# Tuning a nanobody against a bacterial urease complex component

A glutamate projects from a helix on our target, a bacterial urease complex component, amid a mix of charged, polar and hydrophobic side chains. A 122-residue nanobody is modelled against this patch.

Target sequence: MKKQKLISNQMEKHTIATKMQKTNLKSLSRFMQILDGSFPSGVFVHSFGLEPHILKEKVKDINSLKIYLENLIIDQYSKIEFVYVKKVYEALEKEKLNLVKKLDNELGTYLTFEFAKASRDIGQNYFAQIKNLASKDIVKEYFSLIENKFCIGNEIIVLSVMAFDMDICLEDFIVMWTKKNLINIAVTTLKISRIKPSEIQKMLFEIDEILEKFDYKNIKNKITNFNPLFEEIIFAHKNLEPKLFVT

Starting nanobody: QVQLVESGGGSVQAGGSLRLSCAASGSTFIFRTAGWYRQAPGKQRELVAAILPDGDTIYADFVKGRFTISRDNAKNTVYLQMNSLKPEDTAVYYCKAFIKNRNSSGGGQDYWGQGTQVTVSS

The predicted pose of the binder on its target:
Amino acid sequence: MKKQKLISNQMEKHTIATKMQKTNLKSLSRFMQILDGSFPSGVFVHSFGLEPHILKEKVKDINSLKIYLENLIIDQYSKIEFVYVKKVYEALEKEKLNLVKKLDNELGTYLTFEFAKASRDIGQNYFAQIKNLASKDIVKEYFSLIENKFCIGNEIIVLSVMAFDMDICLEDFIVMWTKKNLINIAVTTLKISRIKPSEIQKMLFEIDEILEKFDYKNIKNKITNFNPLFEEIIFAHKNLEPKLFVT
Amino acid sequence: QVQLVESGGGSVQAGGSLRLSCAASGSTFIFRTAGWYRQAPGKQRELVAAILPDGDTIYADFVKGRFTISRDNAKNTVYLQMNSLKPEDTAVYYCKAFIKNRNSSGGGQDYWGQGTQVTVSS
Repeated sequence: MKKQKLISNQMEKHTIATKMQKTNLKSLSRFMQILDGSFPSGVFVHSFGLEPHILKEKVKDINSLKIYLENLIIDQYSKIEFVYVKKVYEALEKEKLNLVKKLDNELGTYLTFEFAKASRDIGQNYFAQIKNLASKDIVKEYFSLIENKFCIGNEIIVLSVMAFDMDICLEDFIVMWTKKNLINIAVTTLKISRIKPSEIQKMLFEIDEILEKFDYKNIKNKITNFNPLFEEIIFAHKNLEPKLFVT
Repeated sequence: QVQLVESGGGSVQAGGSLRLSCAASGSTFIFRTAGWYRQAPGKQRELVAAILPDGDTIYADFVKGRFTISRDNAKNTVYLQMNSLKPEDTAVYYCKAFIKNRNSSGGGQDYWGQGTQVTVSS
């Protein structure tokens, strides 16, 4: 009786339970503050790892901007950044701090030079602003490794660790982080294109279909494939040295 | 109320060995991350070695296998075995531990020892 009543209540309260699971209101409010465009992260212009001439070549109108951003999600974020965030969350849950350190220091080897530089620079700016806001011991200990220069402090690693500290679930973090980056990239194109601001807002709503349909439960555990966009960027900067990883 | 007490410092000839110890006083503390830092005159304090909550260790590049950090959780003590010492290792060595009090409503925090002098003569 009690078990059957609970099941019935959970089906009817699915939306309410979802809101309660997503509504640590304090965490939502605080993370919106951190991700806001006015947050002093140094994120504007060149801070997204894309060179302006590459954006100018690939973005000619609102349709090409949409295609570019969709490919960024499908062909790069889902294959690299989302994999790393998943691994970071798993490592933090198991209190494997050395694994978080290894993931942070390894991430840049899979990024182009410009992406890796932006990730490092923006991540250090975020760290400087948030390092004293952590509540969980494992998060404070990770930030100490950045302070002592044993961790690079890549942007997505720093932000995902902070999201974990605030009890933001993996899927919510991925959506918020991705949307923040898409907005910032799209706004940057206003300087180099004739795209209207209203077109950008509509296009950003349309891209949410990809984030809605993405299979967050089946994020890969390993980085396996290259795509034309990823390979072009990665191999154009052959001055990246391979990192020998010894566990 | 937590006090970290270092011991085992002193003077030694180049190539010699020292073993540093850092013990926490207090009854209900849990060590998490613990480690050793050093500071030579006119230089910034730098991490030498750390042992993480899961028992994994990290070492600064200059250690090059000469030092070994270990921890005895039953005694709330962290050790640094220092072999093949060089004059460049001369510094004040500080113990640092991230400690959680089981009875505290807050999270853990870092505590520092007072430091112990290590002098390596050529």

However plausible they look, all structures and binding outcomes here are computed rather than measured. A script picks the swaps, and each candidate is built on the incumbent, the best design so far. Numbering runs sequentially along each chain and follows no antibody scheme.

## I58L/F98T

Q: How would predicted binding shift if the nanobody took on I58L/F98T?

A: It would likely weaken sharply. In the starting design, Ile58 of CDR2 rests against the target's Lys101 and Phe150, while Phe98 of CDR3 covers the target's Asp137, Lys140 and Glu141. The candidate cannot be placed reliably. Threonine may be too small to cover that helix, or leucine's branching may fit poorly, but the pair hides which matters.

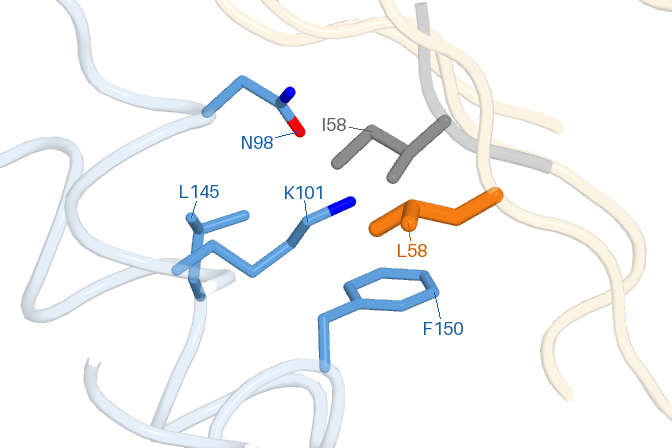
I58L beside target Lys101 and Phe150, with the old side chain gray, the new one orange and target residues blue. Each close-up shows one of several predicted models, with close polar atoms joined by dashes; the text follows the consensus of the predictions, so the two can differ.

## R32W/L52F

Q: Claim: R32W/L52F is a better predicted binder than the incumbent. Agree or disagree?

A: Disagree; it is expected to bind far worse. Arg32 of CDR1 forms salt bridges with the target's Glu95, Asp137 and Glu141, and Leu52 of CDR2 lies against the target's Leu97 and Asn98. With aromatic rings at both positions, no dependable binding mode emerges. Lost charge is a plausible cause, and crowding could contribute.

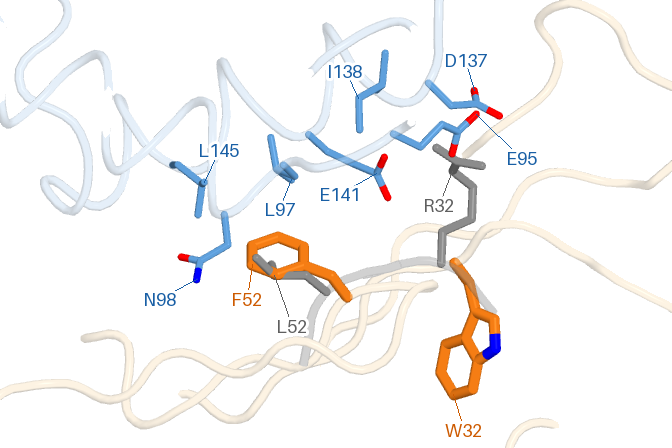
R32W/L52F laid onto the earlier pose, near target Glu95, Leu97, Asn98, Asp137 and Glu141.

## R32Y/G107M

Q: Is R32Y/G107M predicted to bind more tightly than the incumbent?

A: No, much less tightly, and its position on the target is uncertain. Tyrosine can donate a hydrogen bond but cannot replace Arg32's salt bridges. Methionine adds bulk in CDR3, where Gly107 only grazes the target's Asp137 and Lys140. Either swap could be responsible.

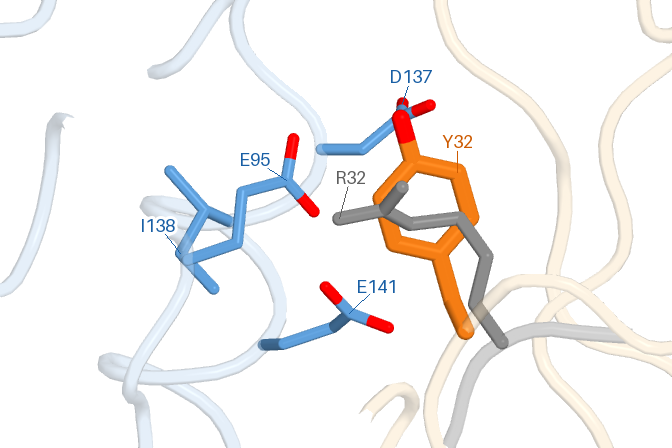
R32Y laid onto the earlier pose, facing target Glu95, Asp137 and Glu141.

## T33R/Y59V

Q: What would T33R/Y59V do to modelled binding?

A: It would probably weaken it greatly. Thr33 of CDR1 hydrogen-bonds to the target's Glu141 through both backbone and side chain, while Tyr59 of CDR2 just brushes the target's Phe150. The candidate finds no convincing placement. Arginine's charge suits a glutamate, but its length may not suit a spot where threonine already reaches.

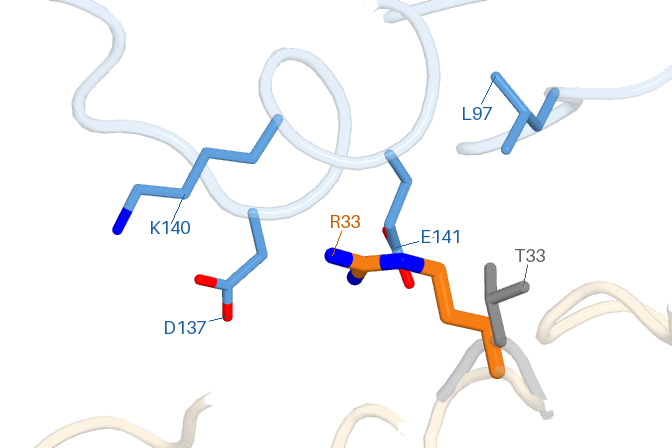
T33R laid onto the earlier pose, with target Leu97, Asp137, Lys140 and Glu141.

## P53V/G107N

Q: Claim: P53V/G107N improves on the incumbent's predicted binding. Agree or disagree?

A: Agree, it is modelled to bind better and becomes the incumbent. Pro53 of CDR2 hardly reaches the target's Leu97 and Glu141, whereas Val53 settles against both. Asn107 makes only glancing contact with the target's Asp137.

Nearby, the binder's Asp54 gains hydrogen bonds to the target backbone at Leu97 and Asn98, and its Gly106 backbone bonds to the target's Lys140. Removing a rigid proline may let CDR2 sit closer, though neither swap is tested alone.

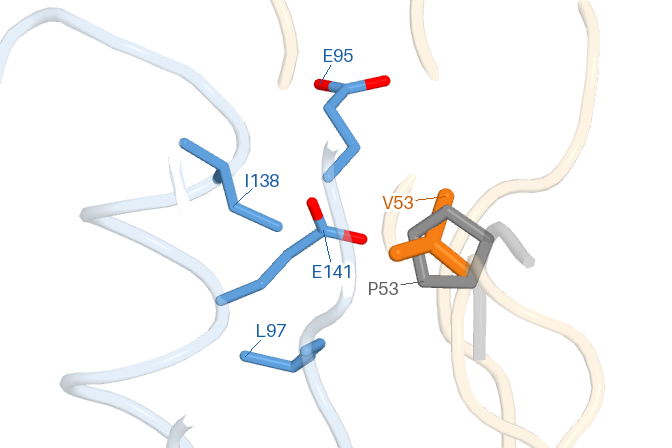
P53V among target Glu95, Leu97, Ile138 and Glu141.

## R32T/F98Y

Q: Should we expect R32T/F98Y to bind more tightly than the incumbent?

A: No, the prediction is far weaker binding, with no trustworthy pose. Threonine is short and neutral where the incumbent's Arg32 pairs with the target's Glu95 and Glu141. Tyrosine adds a hydroxyl to a ring already pressed against the target's Asp137, Lys140 and Glu141. Both changes could cost something.

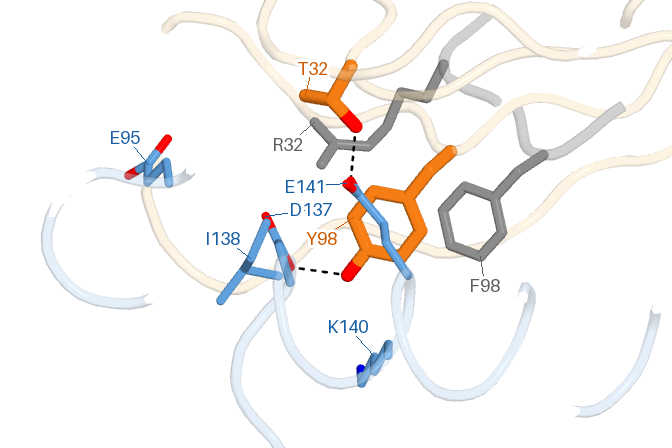
R32T/F98Y beside target Glu95, Asp137, Lys140 and Glu141.

## A34S/D54E

Q: How would computed binding move with A34S/D54E?

A: It would probably strengthen, and both swaps carry forward. Position 34 in CDR1 has no steady target contact as alanine or serine. Glu54 in CDR2 does what aspartate did, leaning on the target's Lys96 and Leu97 and bonding to the backbone of Leu97 and Asn98. The binder even loses Val53's packing against Leu97 and Gly106's bond to Lys140. The contacts do not explain this gain.

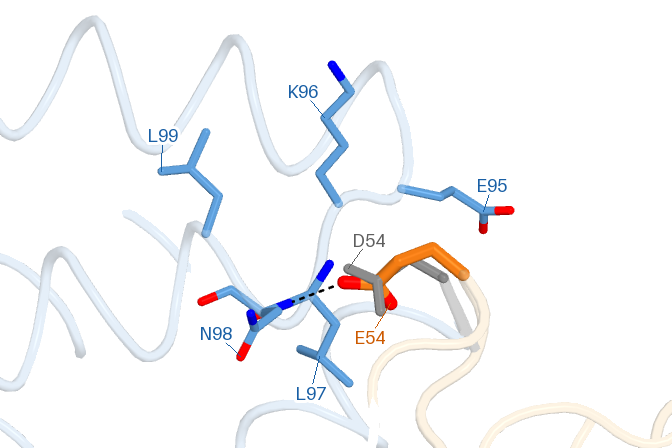
D54E alongside target Lys96, Leu97 and Asn98.

## R32K/V53G

Q: Claim: R32K/V53G beats the incumbent in predicted affinity. Agree or disagree?

A: Disagree; it is computed to bind far worse. Lys32 still touches the target's Glu141, but arginine's salt bridges to Glu95 and Glu141 disappear, and Gly53 gives up valine's light contacts. New contacts from the binder's Ala50 to the target's Phe150, and from its Gly106 backbone to the target's Asp137 and Lys140, do not compensate. Arginine's broad, forked tip may matter beyond its charge, although glycine could also loosen CDR2.

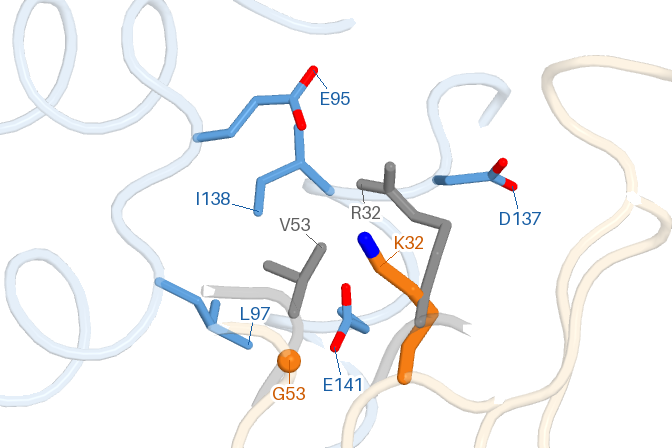
R32K/V53G near target Glu95, Leu97, Asp137 and Glu141.

## K100V

Q: Does K100V bind more tightly than the incumbent in the model?

A: No, it is predicted to bind about as tightly, so Lys100 stays. This CDR3 lysine forms a salt bridge with the target's Asp137, which valine merely skims. The bridge may be worth little, or new packing between the binder's Leu52 and the target's Leu145 may offset its loss.

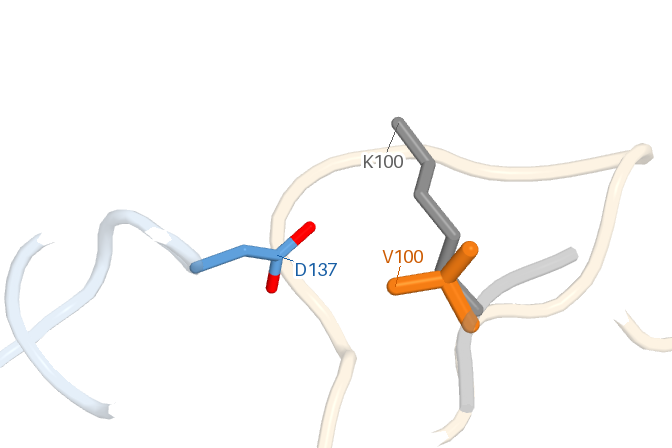
K100V next to target Asp137.

## F98M

Q: How would predicted binding respond to F98M?

A: It would likely strengthen, making this the new incumbent. Like phenylalanine, Met98 lies across the target's Asp137, Lys140 and Glu141. The binder's Arg32 regains a salt bridge to Asp137, and framework Leu47 picks up contact with the target's Asn148. Meanwhile, the binder loses Lys100's salt bridge and Gly108's backbone bond to Lys140. This lone swap earns the credit, perhaps because a flexible side chain follows the helix better than a rigid ring.

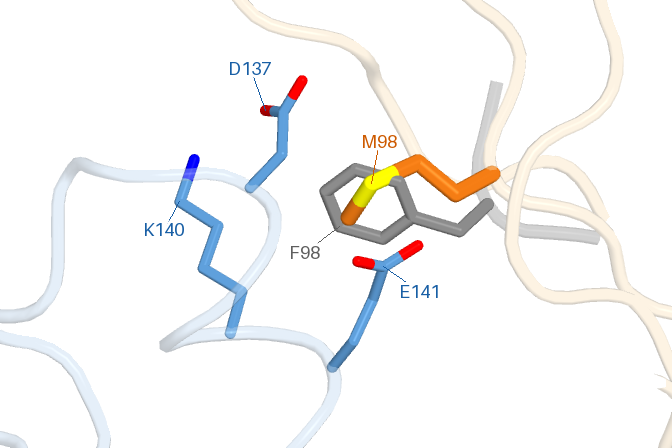
F98M against target Asp137, Lys140 and Glu141.

## I58V/G108D

Q: Claim: I58V/G108D is a stronger modelled binder than the incumbent. Agree or disagree?

A: Disagree; it is predicted to bind worse. Val58 keeps isoleucine's contacts with the target's Lys101 and Phe150. In CDR3, however, Gly108's backbone bond to the target's Asp137 gives way to an aspartate pressed close to that same acid. Repulsion is a reasonable suspect, but valine is not cleared, and the binder's Asp56 also loses its hydrogen bond to the target's Asn98.

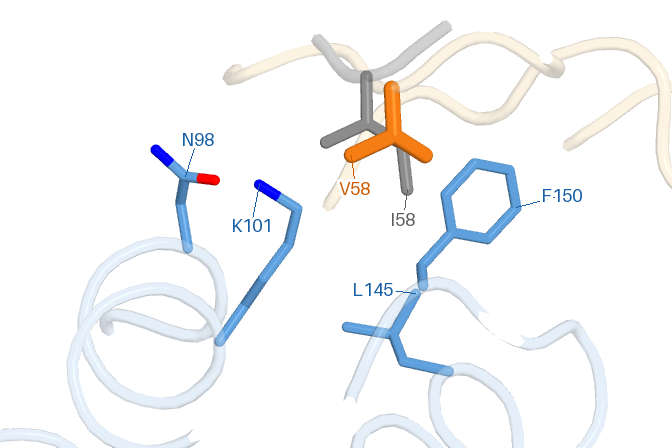
I58V with target Asn98, Lys101, Leu145 and Phe150.

## R32E

Q: Is R32E expected to hold the target more tightly than the incumbent does?

A: No, predicted binding is far weaker, and no reliable pose remains. Arg32 bridges to the target's Glu95, Asp137 and Glu141, so glutamate would put a negative charge among acids. With no accompanying swap, this is the clearest evidence that the position matters.

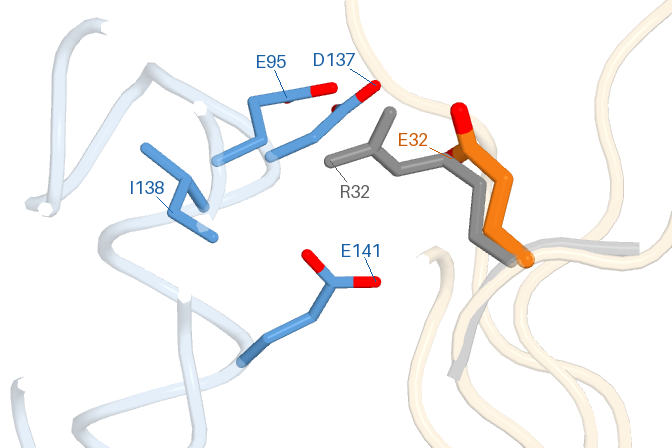
R32E laid onto the earlier pose, among target Glu95, Asp137 and Glu141.

## Y59K

Q: How would modelled binding change with Y59K?

A: It would probably not shift, and the incumbent stands. Tyrosine and lysine alike make only passing contact with the target's Phe150, which suggests there is little here to lose.

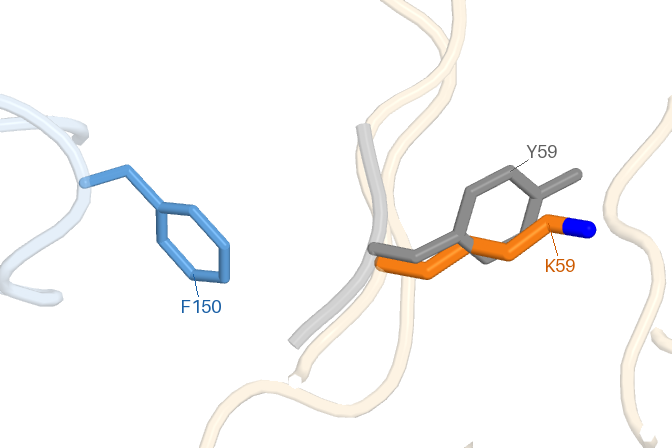
Y59K beside target Phe150.

## E54T/I58L

Q: Claim: E54T/I58L has better computed binding than the incumbent. Agree or disagree?

A: Disagree; it is expected to bind far worse and cannot be placed with confidence. Threonine may be too short to reproduce Glu54's bonds to the target backbone at Leu97 and Asn98. Leucine may disturb Ile58's fit against the target's Lys101 and Phe150. Both candidates carrying I58L fare badly, but neither isolates it.

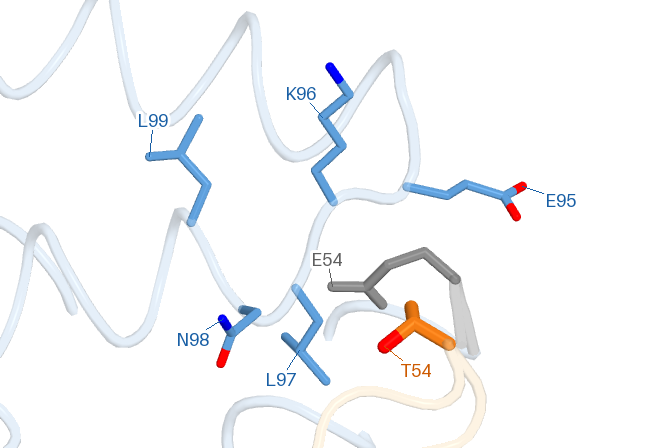
E54T near target Lys96, Leu97 and Asn98.

## D56S

Q: Is D56S predicted to bind more tightly than the incumbent?

A: No, about equally, so Asp56 is kept. In CDR2, serine preserves aspartate's packing against the target's Asn98 but drops the hydrogen bond. That bond appears dispensable, perhaps because water can satisfy the same groups.

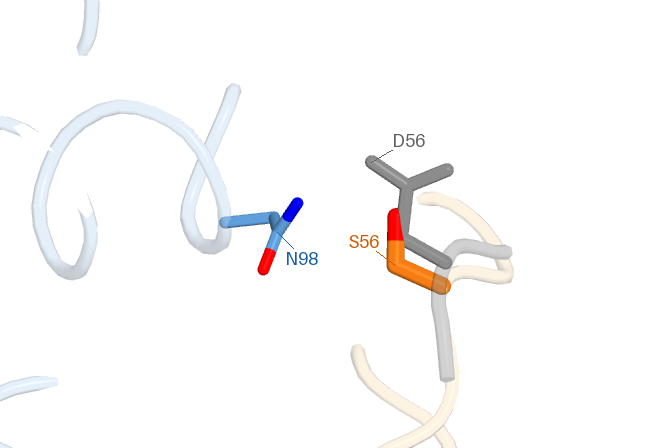
D56S next to target Asn98.

## R32F/Y59I

Q: Where would R32F/Y59I take predicted binding?

A: It would likely fall steeply. Phe32 still lies against the target's Asp137 and Glu141 but makes none of arginine's salt bridges, and Ile59 loses the faint touch on the target's Phe150. Since position 59 tolerates lysine, the missing arginine is the likelier cause.

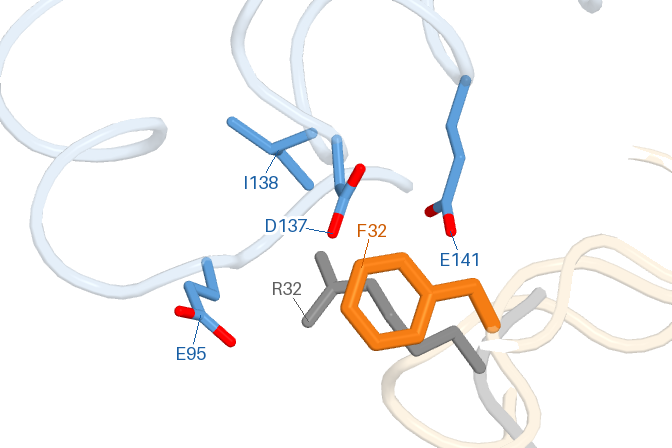
R32F facing target Glu95, Asp137 and Glu141.

## The resulting design: A34S/P53V/D54E/F98M/G107N

The overall best is the incumbent established by F98M. It is predicted to bind far better than the start, with a confidently modelled interface in which its Asn107 also hydrogen-bonds to the backbone of the target's Ser135.

Final nanobody: QVQLVESGGGSVQAGGSLRLSCAASGSTFIFRTSGWYRQAPGKQRELVAAILVEGDTIYADFVKGRFTISRDNAKNTVYLQMNSLKPEDTAVYYCKAMIKNRNSSGNGQDYWGQGTQVTVSS

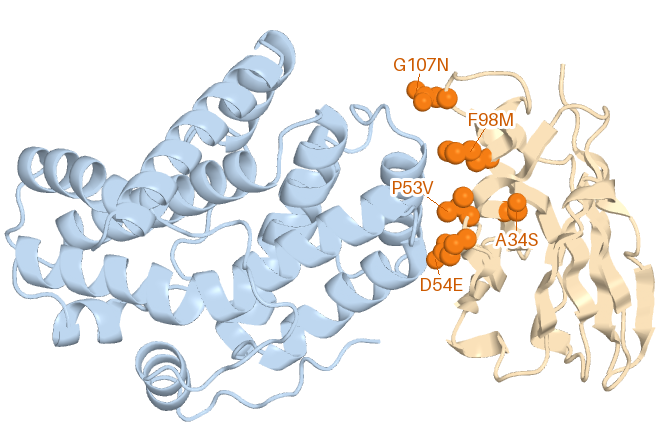
The final complex, with the target pale blue, the binder pale orange and side chains changed from the start as orange spheres.

## What this target wants

The predictions favor arginine at binder position 32, facing the target's acidic Glu95, Asp137 and Glu141. Every candidate replacing it fares far worse, even the one with lysine, though only R32E tests it alone. Beside it, the favored designs keep a small hydrogen-bonding Thr33, and flexible, hydrophobic methionine outperforms phenylalanine at binder position 98.

In CDR2, they keep Leu52 against the target's Leu97, an acidic residue at 54 reaching the target backbone, and Ile58 against the target's Lys101 and Phe150. Framework Tyr37 and Leu47 meet the target's Asn148 but are never varied. Ser34, Val53, Glu54 and Asn107 enter the binder in pairs, so their individual worth is unknown, while positions 56, 59 and 100 each tolerate a swap.

The predictions argue against negative charge at binder position 32 and probably at 108, both near the target's Asp137. More tentatively, they discourage a long side chain at 33, leucine at 58, and threonine or tyrosine at 98.